# Reading a nanobody interface with an Hpt domain protein

The target was an Hpt domain-containing protein from Spirochaetota: MMTVNTAEALARLDDDREIYEELIEAFLQDSPADMNNLRTAVSALDMVKIAYHAHKIKGAALTLGAERLSNCAEILEKAARKEEAADYPALFRDMEAEYTTAAEELASFNRSR

The starting binder was a nanobody of 120 residues: EVQLVESGGGLVQAGGSLRLSCAASGFTVSNALTYWYRQAPGKEREWVAAIGTRGNIQYADSVKGRFTISRDNSKNTVYLQMNSLKPEDTAVYYCNVLRITSSGALADYWGQGTQVTVSS

Co-folded model of the target and the binder:
């Protein structure tokens, strides 16, 4: 079962598949660096950088229909912005699992053309 | 090989103090995120204090103001100073170290634990 709702994301783009595929390509190109930066920020307990990189992934995920990834990213972002005492490695690992799943689904979507 | 050895536990009366040590070998503690966890009988393990690679510190609400985490890079050791101890602090205390591996994963390592018992 797919976790990315590509039909809903396409509908918001007036079914413009070319634009959606370009957004996917940009995400797949840029997001690995954001995930790496987030991992480093977590190891440093750097709340500002955690919030920043989680926010970027959340926005892109929401646009692409990756709602589970967006929800995990939002949890991590909000905890960091509030400077809550939390198990940030655990929150990051939840987000990383959803990121891996969503990224593979999005890559498959582009390959199916 | 990464090894973590906790020490400093023991029996103490309520209101007393203990200092726990987590001595590391096989890596440099300033390059890792360190958590102190505790687990009381019949309860789930919970984190109590953390120190990041850049020295940023967090405490759980239940210990804030009483516990202090610190790091001595010359001894490759992370400490937990526990003051104003309460019977509710009775638990096995573990240090947990998280490192970024060469593959980019966040790998964790655990010590064996040290028992802290606070009598009323």
């Amino acid at each position: 079962m797919m976790t990315v709702n590509t039909a809903e994301a396409l509908a918001r783009l007036d079914d413009d598949r070319e634009i959606y595929e370009e957004l996917i390509e940009a995400f797949l190109q840029d997001s690995p660096a954001d995930m790496n930066n987030l991992r480093t920020a977590v190891s440093a307990l750097d709340m500002v950088k955690i919030a920043y990189h989680a926010h970027k992934i959340k926005g892109a995920a929401l646009t692409l229909g990756a709602e589970r990834l967006s929800n995990c990213a939002e949890i991590l972002e909000k905890a960091a912005r509030k400077e809550e005492a939390a198990d940030y490695p655990a929150l990051f690992r939840d987000m990383e699992a959803e990121y891996t799943t969503a990224a593979e689904e999005l890559a498959s979507f582009n390959r199916s053309r | 090989e990464v090894q973590l050895v906790e020490s400093g536990g023991g029996l103490v009366q309520a209101g007393g103090s203990l200092r726990l040590s987590c001595a590391a070998s096989g890596f440099t503690v300033s390059n890792a995120l360190t958590y102190w966890y505790r687990q009381a009988p019949g309860k789930e393990r919970e984190w109590v204090a953390a120190i990041g690679t850049r020295g940023n510190i967090q405490y759980a609400d239940s210990v804030k103001g009483r516990f202090t985490i610190s790091r001595d890079n010359s001894k490759n050791t992370v400490y937990l100073q526990m003051n104003s101890l309460k019977p509710e602090d009775t638990a096995v205390y573990y240090c947990n170290v998280l490192r970024i591996t060469s593959s980019g994963a966040l790998a964790d390592y655990w010590g064996q634990g040290t028992q802290v018992t606070v009598s009323s």

The site comprised two helical stretches of the target and their adjoining loops, one around Arg39 to Asp46 and the other around Ala85 to Arg93. It offered nonpolar surface at Leu45 and Pro89, exposed backbone for hydrogen bonds, and several charged side chains. Numbering is sequential along each chain and follows no antibody scheme.

All structures and binding outcomes here were computed, not measured. Each variant was built on the current lead, meaning the best design up to that point, and compared with it.

## G104Q and D108E

In the binder's CDR3, Gly104 made a backbone hydrogen bond to target Arg39, while Asp108 grazed target Arg93. With both replaced, the variant was predicted to bind far more tightly, and it became the current lead.

Gln104 kept the backbone bond, and Glu108 had no steady target contact. These contacts did not explain so large a gain.

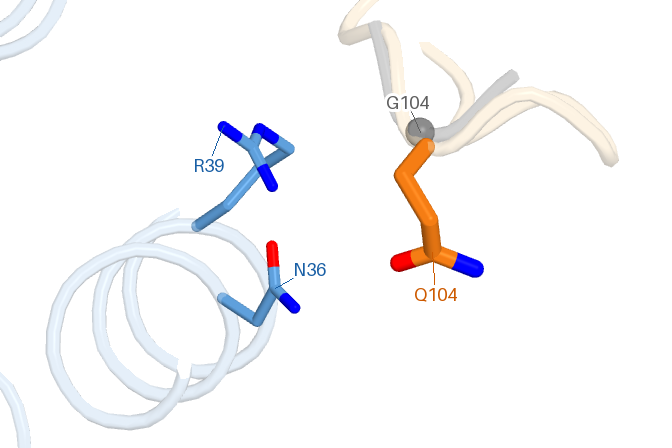
G104Q beside target Asn36 and Arg39, with the old side chain gray, the new one orange and target residues blue. In every panel, a dashed line is a polar contact in that particular model; the text follows the consensus of the predictions, so the two can differ.

## R54E, Q58M and A105E

In CDR2, Arg54 lay against target Ala44 and formed a salt bridge with Asp46. Binder Gln58 hydrogen-bonded to the target backbone at Glu84 and Ala86 and touched Ala85 and Tyr88. In CDR3, Ala105 brushed target Arg39. The binder bearing all three replacements was predicted to engage the target more tightly, and it took over as the current lead.

Met58 traded the hydrogen bonds for packing against target Leu45, Ala85 and Tyr88, while Glu105 remained marginal. Covering that nonpolar patch may have outweighed placing Glu54 near the like charge of target Asp46, although no replacement was isolated.

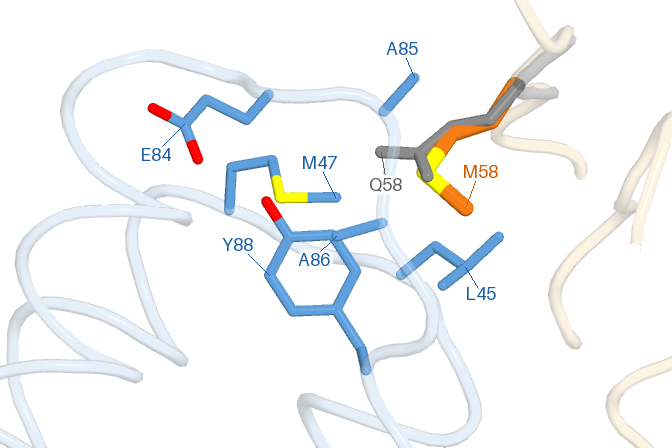
Q58M among target Leu45, Glu84, Ala85, Ala86 and Tyr88.

## T53F and E105Y

Binder Thr53 rested on target Ser43, their backbones hydrogen-bonded, and binder Glu105 hardly reached target Arg39. Introduced together, these replacements were a setback for predicted binding and were dropped.

Phe53 kept the backbone bond and spread onto target Thr40 and Ala44, while Tyr105 stayed peripheral. The contacts gave no clear reason for the loss, a reminder that touching more surface need not help.

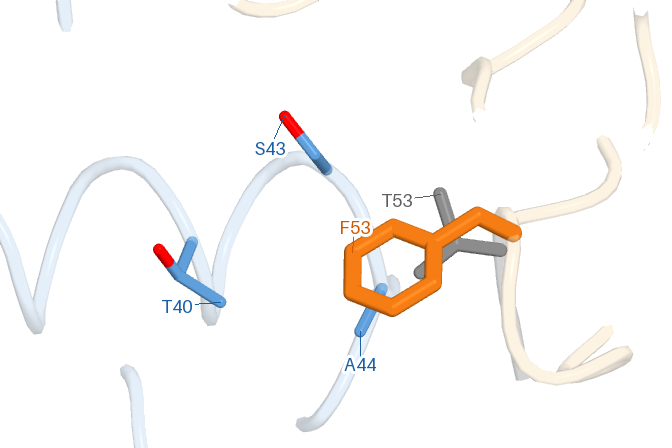
T53F with target Thr40, Ser43 and Ala44.

## Y35T, G52K and T53R

Tyr35 in CDR1 hydrogen-bonded to the target backbone at Ala86 and Tyr88 and leaned on Asp87 and Pro89. In CDR2, Gly52 skimmed target Ser43 to Leu45, and Thr53 held target Ser43. The computed effect of these replacements on binding was strongly negative, so the current lead stood.

No reliable binding arrangement emerged. Threonine was probably too short to make the tyrosine's bonds, and the long lysine and arginine may have crowded the interface.

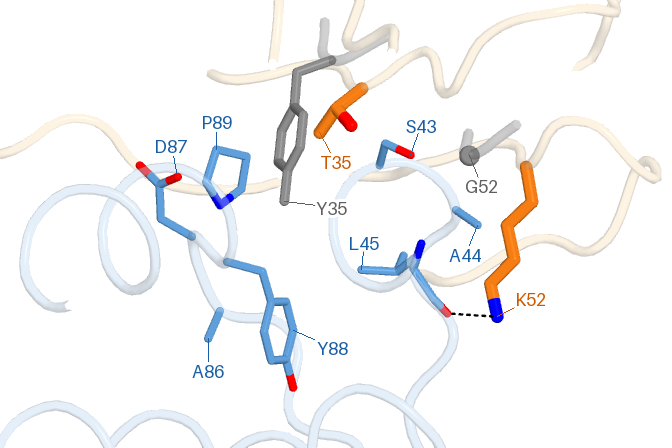
Y35T and G52K with target Ser43 to Leu45 and Ala86 to Pro89.

## I51V, G52A and A107M

All three binder residues made only glancing contacts: Ile51 with target Leu45, Gly52 with target Ser43 to Leu45, and Ala107 with target Arg93. Given these replacements, the binder was expected to bind far worse, and they were discarded.

Val51 and Met107 had no steady contacts. Ala52 pressed on target Ala44 and Leu45, while binder Glu54 and Asn56 lost their packing on those same residues. Even a methyl group may have wedged CDR2 away, despite new packing elsewhere by binder Tyr37 and Leu106.

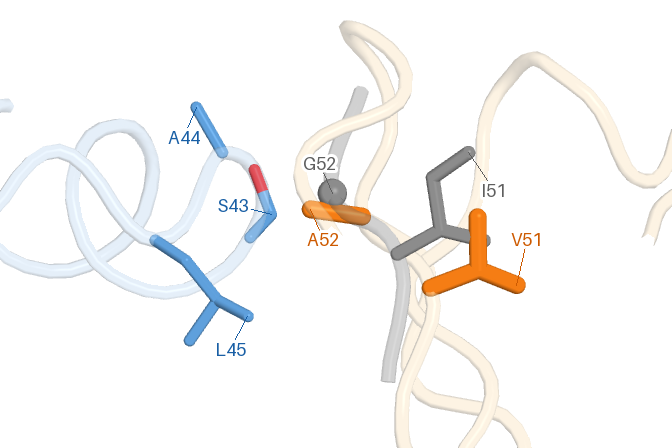
G52A and I51V beside target Ser43, Ala44 and Leu45.

## L33W and T53M

Leu33 in CDR1 nestled among target Val42, Ser43, Leu45 and Pro89, and binder Thr53 paired with the backbone of target Ser43. For this pair, the prediction was much looser binding, and neither replacement was kept.

The complex could not be placed with confidence. Tryptophan plausibly overfilled the space that leucine occupied, though Met53 may have contributed.

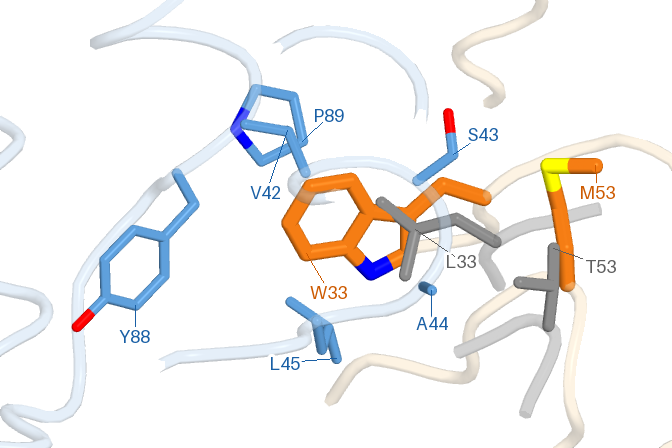
L33W and T53M with target Val42, Ser43, Leu45 and Pro89.

## T53S, N56A and E108D

Binder Thr53 held target Ser43, while Asn56 in CDR2 hydrogen-bonded to the target backbone at Ala44 and Leu45 and touched the latter. In the current lead's model, binder Glu108 formed a salt bridge with target Arg93. The variant was predicted to engage the target about as tightly as the current lead, which was retained.

Ser53 added a hydrogen bond to target Ser43, Asp108 kept the salt bridge, and Ala56 lost the asparagine's bonds. Either those bonds mattered little or gains elsewhere offset them.

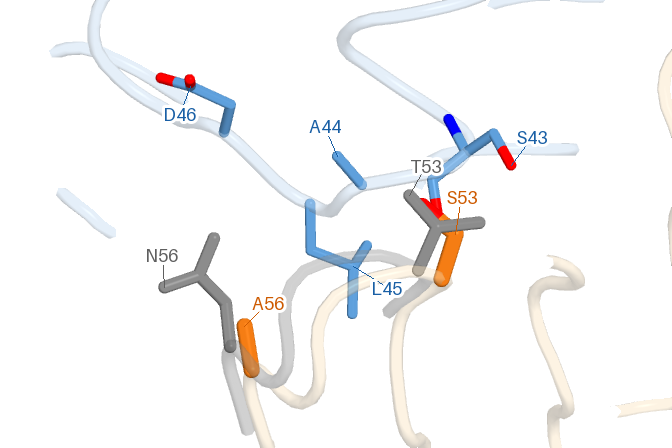
T53S and N56A along target Ser43 to Asp46.

## E54F and N56Y

Binder Glu54 touched target Ala44 near Asp46, and binder Asn56 bonded to the target backbone at Ala44 and Leu45. Introducing the two aromatic residues was a large setback for modelled binding, and they were not adopted.

Phe54 still touched target Ala44, and Tyr56 lay on target Leu45 and Met47 without the hydrogen bonds. Since the Ala56 variant had tolerated losing those bonds, excess bulk seemed the likelier cause.

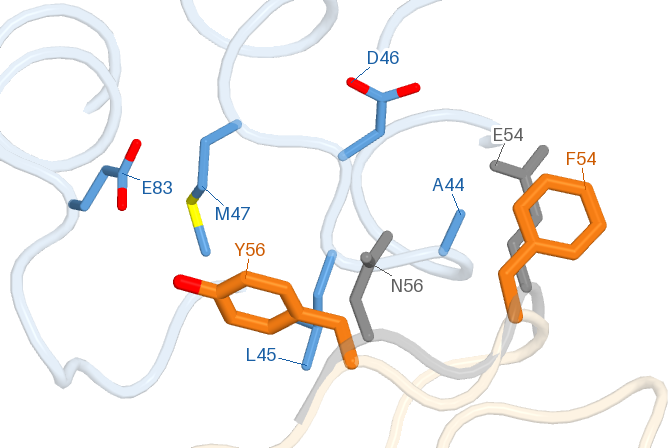
N56Y and E54F near target Ala44, Leu45, Asp46 and Met47.

## M58R, Q104G and E108A

Binder Met58 covered target Leu45, Ala85 and Tyr88. Gln104 of the current lead touched target Asn36 as well as bonding to Arg39, and binder Glu108 paired with target Arg93. The predicted effect on binding was strongly negative, leaving the current lead in place.

No trustworthy pose was found. A charge on the nonpolar patch, a lost glutamine side chain and a lost salt bridge could each have contributed.

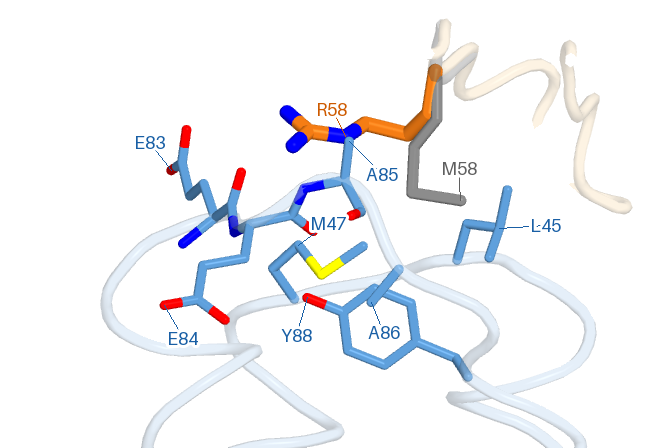
M58R, laid onto the earlier design's pose, near target Leu45, Ala85 and Tyr88.

## L33I, L98A and L106E

All three binder leucines touched target Pro89. Leu33 also met target Val42, Ser43 and Leu45, while Leu106 in CDR3 lay against target Arg39 and bonded through its backbone to Arg93. Given these replacements, the binder was expected to bind far worse, and the variant was set aside.

Ile33 lost target Val42, Ala98 lost steady contact, and Glu106 sat near the like charge of target Glu96. Other CDR3 contacts shifted too. Thinner nonpolar packing and charge repulsion were both plausible causes.

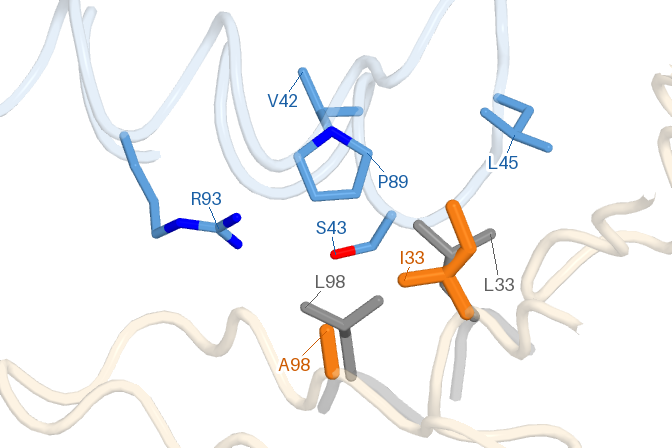
L33I and L98A with target Val42, Leu45, Pro89 and Arg93.

## Q104G

Binder Gln104 rested against target Asn36 and made a backbone hydrogen bond to Arg39. For this lone return to glycine, the prediction was looser binding, so glutamine stayed.

Gly104 preserved the bond but lost target Asn36. Glutamine may have helped through that packing or by making the loop less flexible; the latter would also fit the earlier gain, when no such packing appeared.

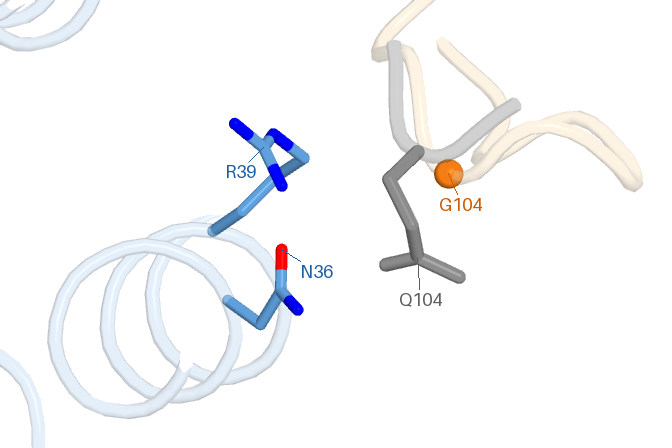
Q104G beside target Asn36 and Arg39.

## G52I

Binder Gly52 lay just within reach of target Ser43, Ala44 and Leu45. The binder bearing isoleucine there was predicted to engage the target far less tightly than the current lead, and glycine was kept.

The model gave no dependable pose. This single replacement suggested that CDR2 needed glycine here, either for close approach or for a backbone shape that other residues adopt poorly.

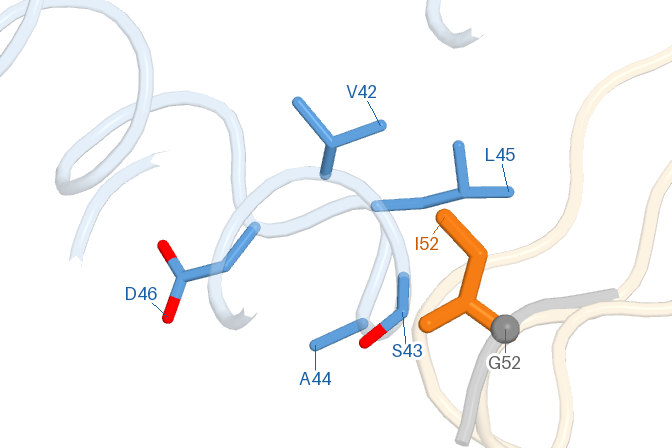
G52I, laid onto the earlier design's pose, beside target Val42 to Asp46.

## I100A

Ile100 in CDR3 packed against target Arg39 and Thr40. Introduced alone, alanine was a setback for predicted binding and was not carried forward.

Ala100 no longer reached target Thr40. Binder Gln104 also lost its contacts, with Thr101 taking over the backbone bond to target Arg39. Isoleucine probably both covered the helix and positioned the loop.

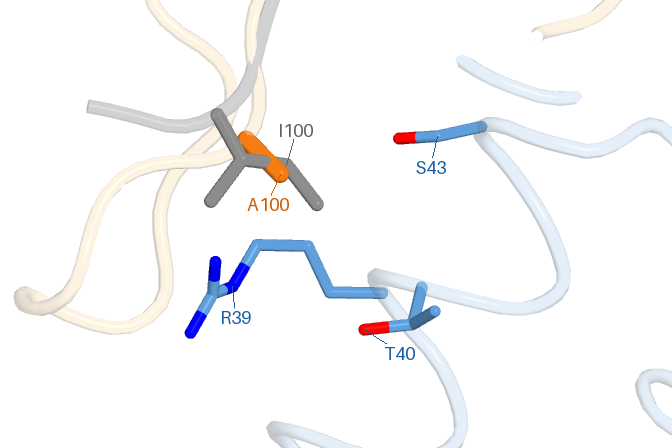
I100A with target Arg39, Thr40 and Ser43.

## L98H

Leu98, near the base of CDR3, sat against target Pro89. The effect of histidine on predicted binding was positive, and this variant became the current lead.

His98 kept the proline contact and added a hydrogen bond to target Arg93. Binder Leu106 gained packing on that arginine, while Gln104 left target Asn36. Histidine likely suited a position between a nonpolar ring and a polar side chain because it could serve both.

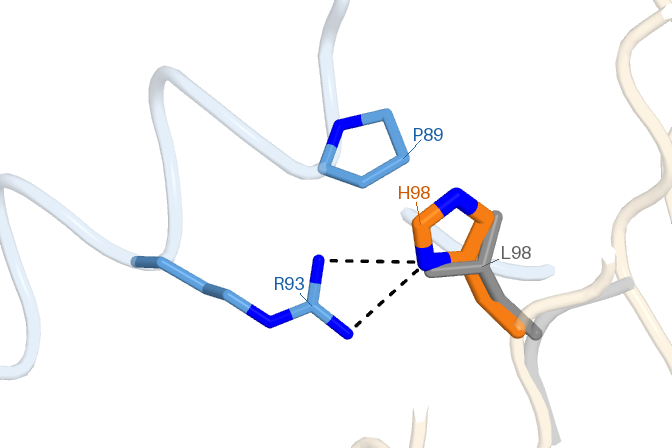
L98H with target Pro89 and Arg93.

## S103G

Ser103 in CDR3 had no lasting contact with the target. Given glycine there, the binder was expected to bind about the same, and the current lead was unchanged.

Gly103 made no steady contact either, consistent with a position outside the interface.

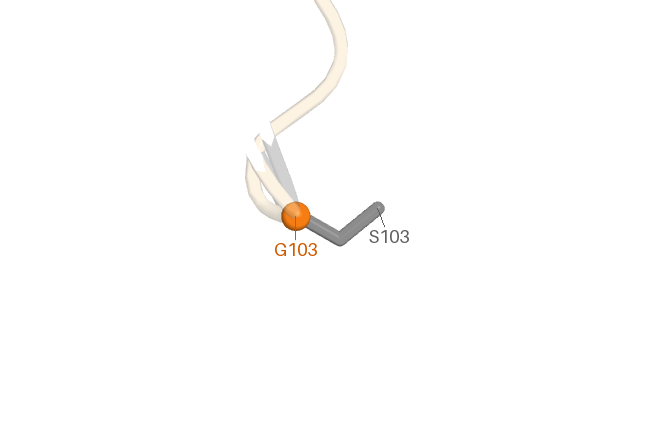
S103G, with no target residue close enough to be drawn.

## M58L

Binder Met58 lay across target Leu45, Ala85 and Tyr88. With leucine, the variant was predicted to bind much like the current lead, so methionine remained.

Leu58 kept target Leu45 and Tyr88 and exchanged Ala85 for Met47. The patch apparently accepted either of these similarly sized nonpolar side chains.

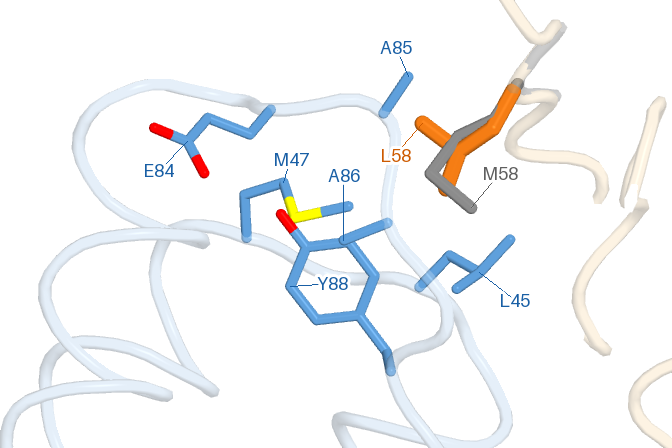
M58L among target Leu45, Met47, Ala85 and Tyr88.

## G52Q, E54M and Q104N

Binder Gly52 skimmed target Ser43 to Leu45, Glu54 touched target Ala44, and Gln104 bonded through its backbone to target Arg39. The binder bearing these replacements was predicted to engage the target far less tightly and was not kept.

It adopted a different pose. Gln52 bonded to the target backbone at Leu45 and Met47, Met54 met target Lys82 and Glu83, and Asn104 grazed target Tyr52 and His55. A side chain at binder position 52 may again have obstructed the original fit.

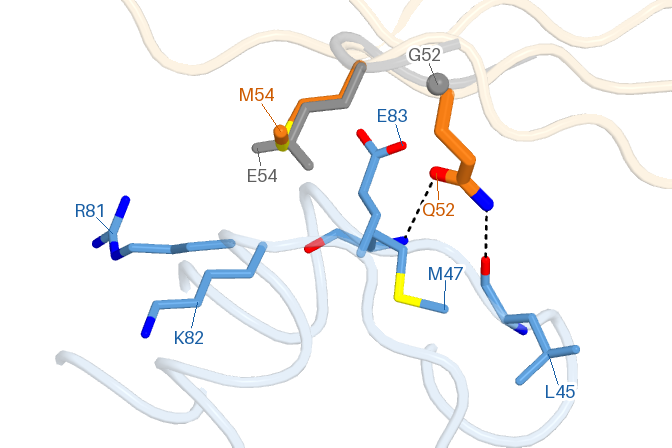
E54M and G52Q near target Leu45, Met47, Lys82 and Glu83, with the old binder laid onto the new pose.

## L33I, G52T and N56T

Binder Leu33 bridged target Val42, Ser43, Leu45 and Pro89. Gly52 brushed the target around Ala44 and Leu45, where binder Asn56 bonded to the backbone. Together, the replacements were a large setback for predicted binding, and the current lead held.

No convincing complex emerged. Losing Gly52 was the main suspect, given the G52I result, but the other replacements could not be cleared.

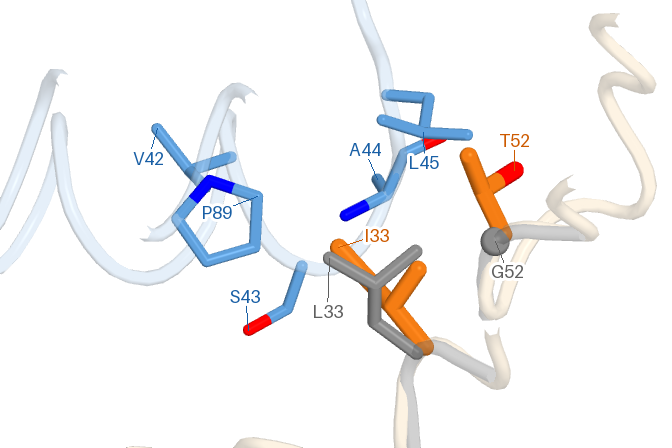
L33I and G52T, laid onto the earlier design's pose, near target Val42 to Leu45 and Pro89.

## What the target wanted from a binder

The best design carried R54E, Q58M, L98H, G104Q, A105E and D108E. It was predicted to bind far better than the starting nanobody, with a confidently modelled interface.

Its sequence was: EVQLVESGGGLVQAGGSLRLSCAASGFTVSNALTYWYRQAPGKEREWVAAIGTEGNIMYADSVKGRFTISRDNSKNTVYLQMNSLKPEDTAVYYCNVHRITSSQELAEYWGQGTQVTVSS

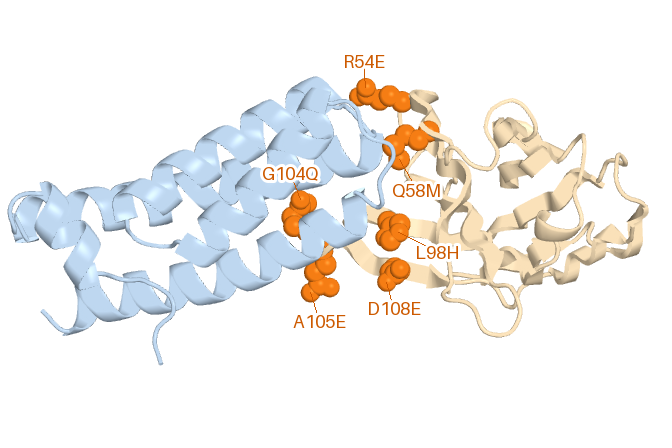
The whole final complex, with the target pale blue, the binder pale orange and side chains that differ from the start as orange spheres.

The predictions favored moderately sized nonpolar side chains: binder Leu33 between target Leu45 and Pro89, methionine or leucine at binder position 58, and binder Ile100 and Leu106 against target Arg39. They also favored histidine over leucine at binder position 98, reaching target Pro89 and Arg93, and glutamine over glycine at 104. Binder Tyr35, Tyr37 and Trp47 held the target from Ala85 to Pro89. Support for binder Leu33, Tyr35 and Leu106 came only from combined replacements, and Tyr37 and Trp47 were never varied.

In CDR2, the predictions favored Gly52, despite its faint contacts, and a small threonine or serine at 53. Above all, they argued against a side chain at 52, as every one tried accompanied a large loss. Less directly, they argued against bulky aromatics at binder positions 33, 53, 54 and 56, a positive charge at 58, and a negative charge at 106.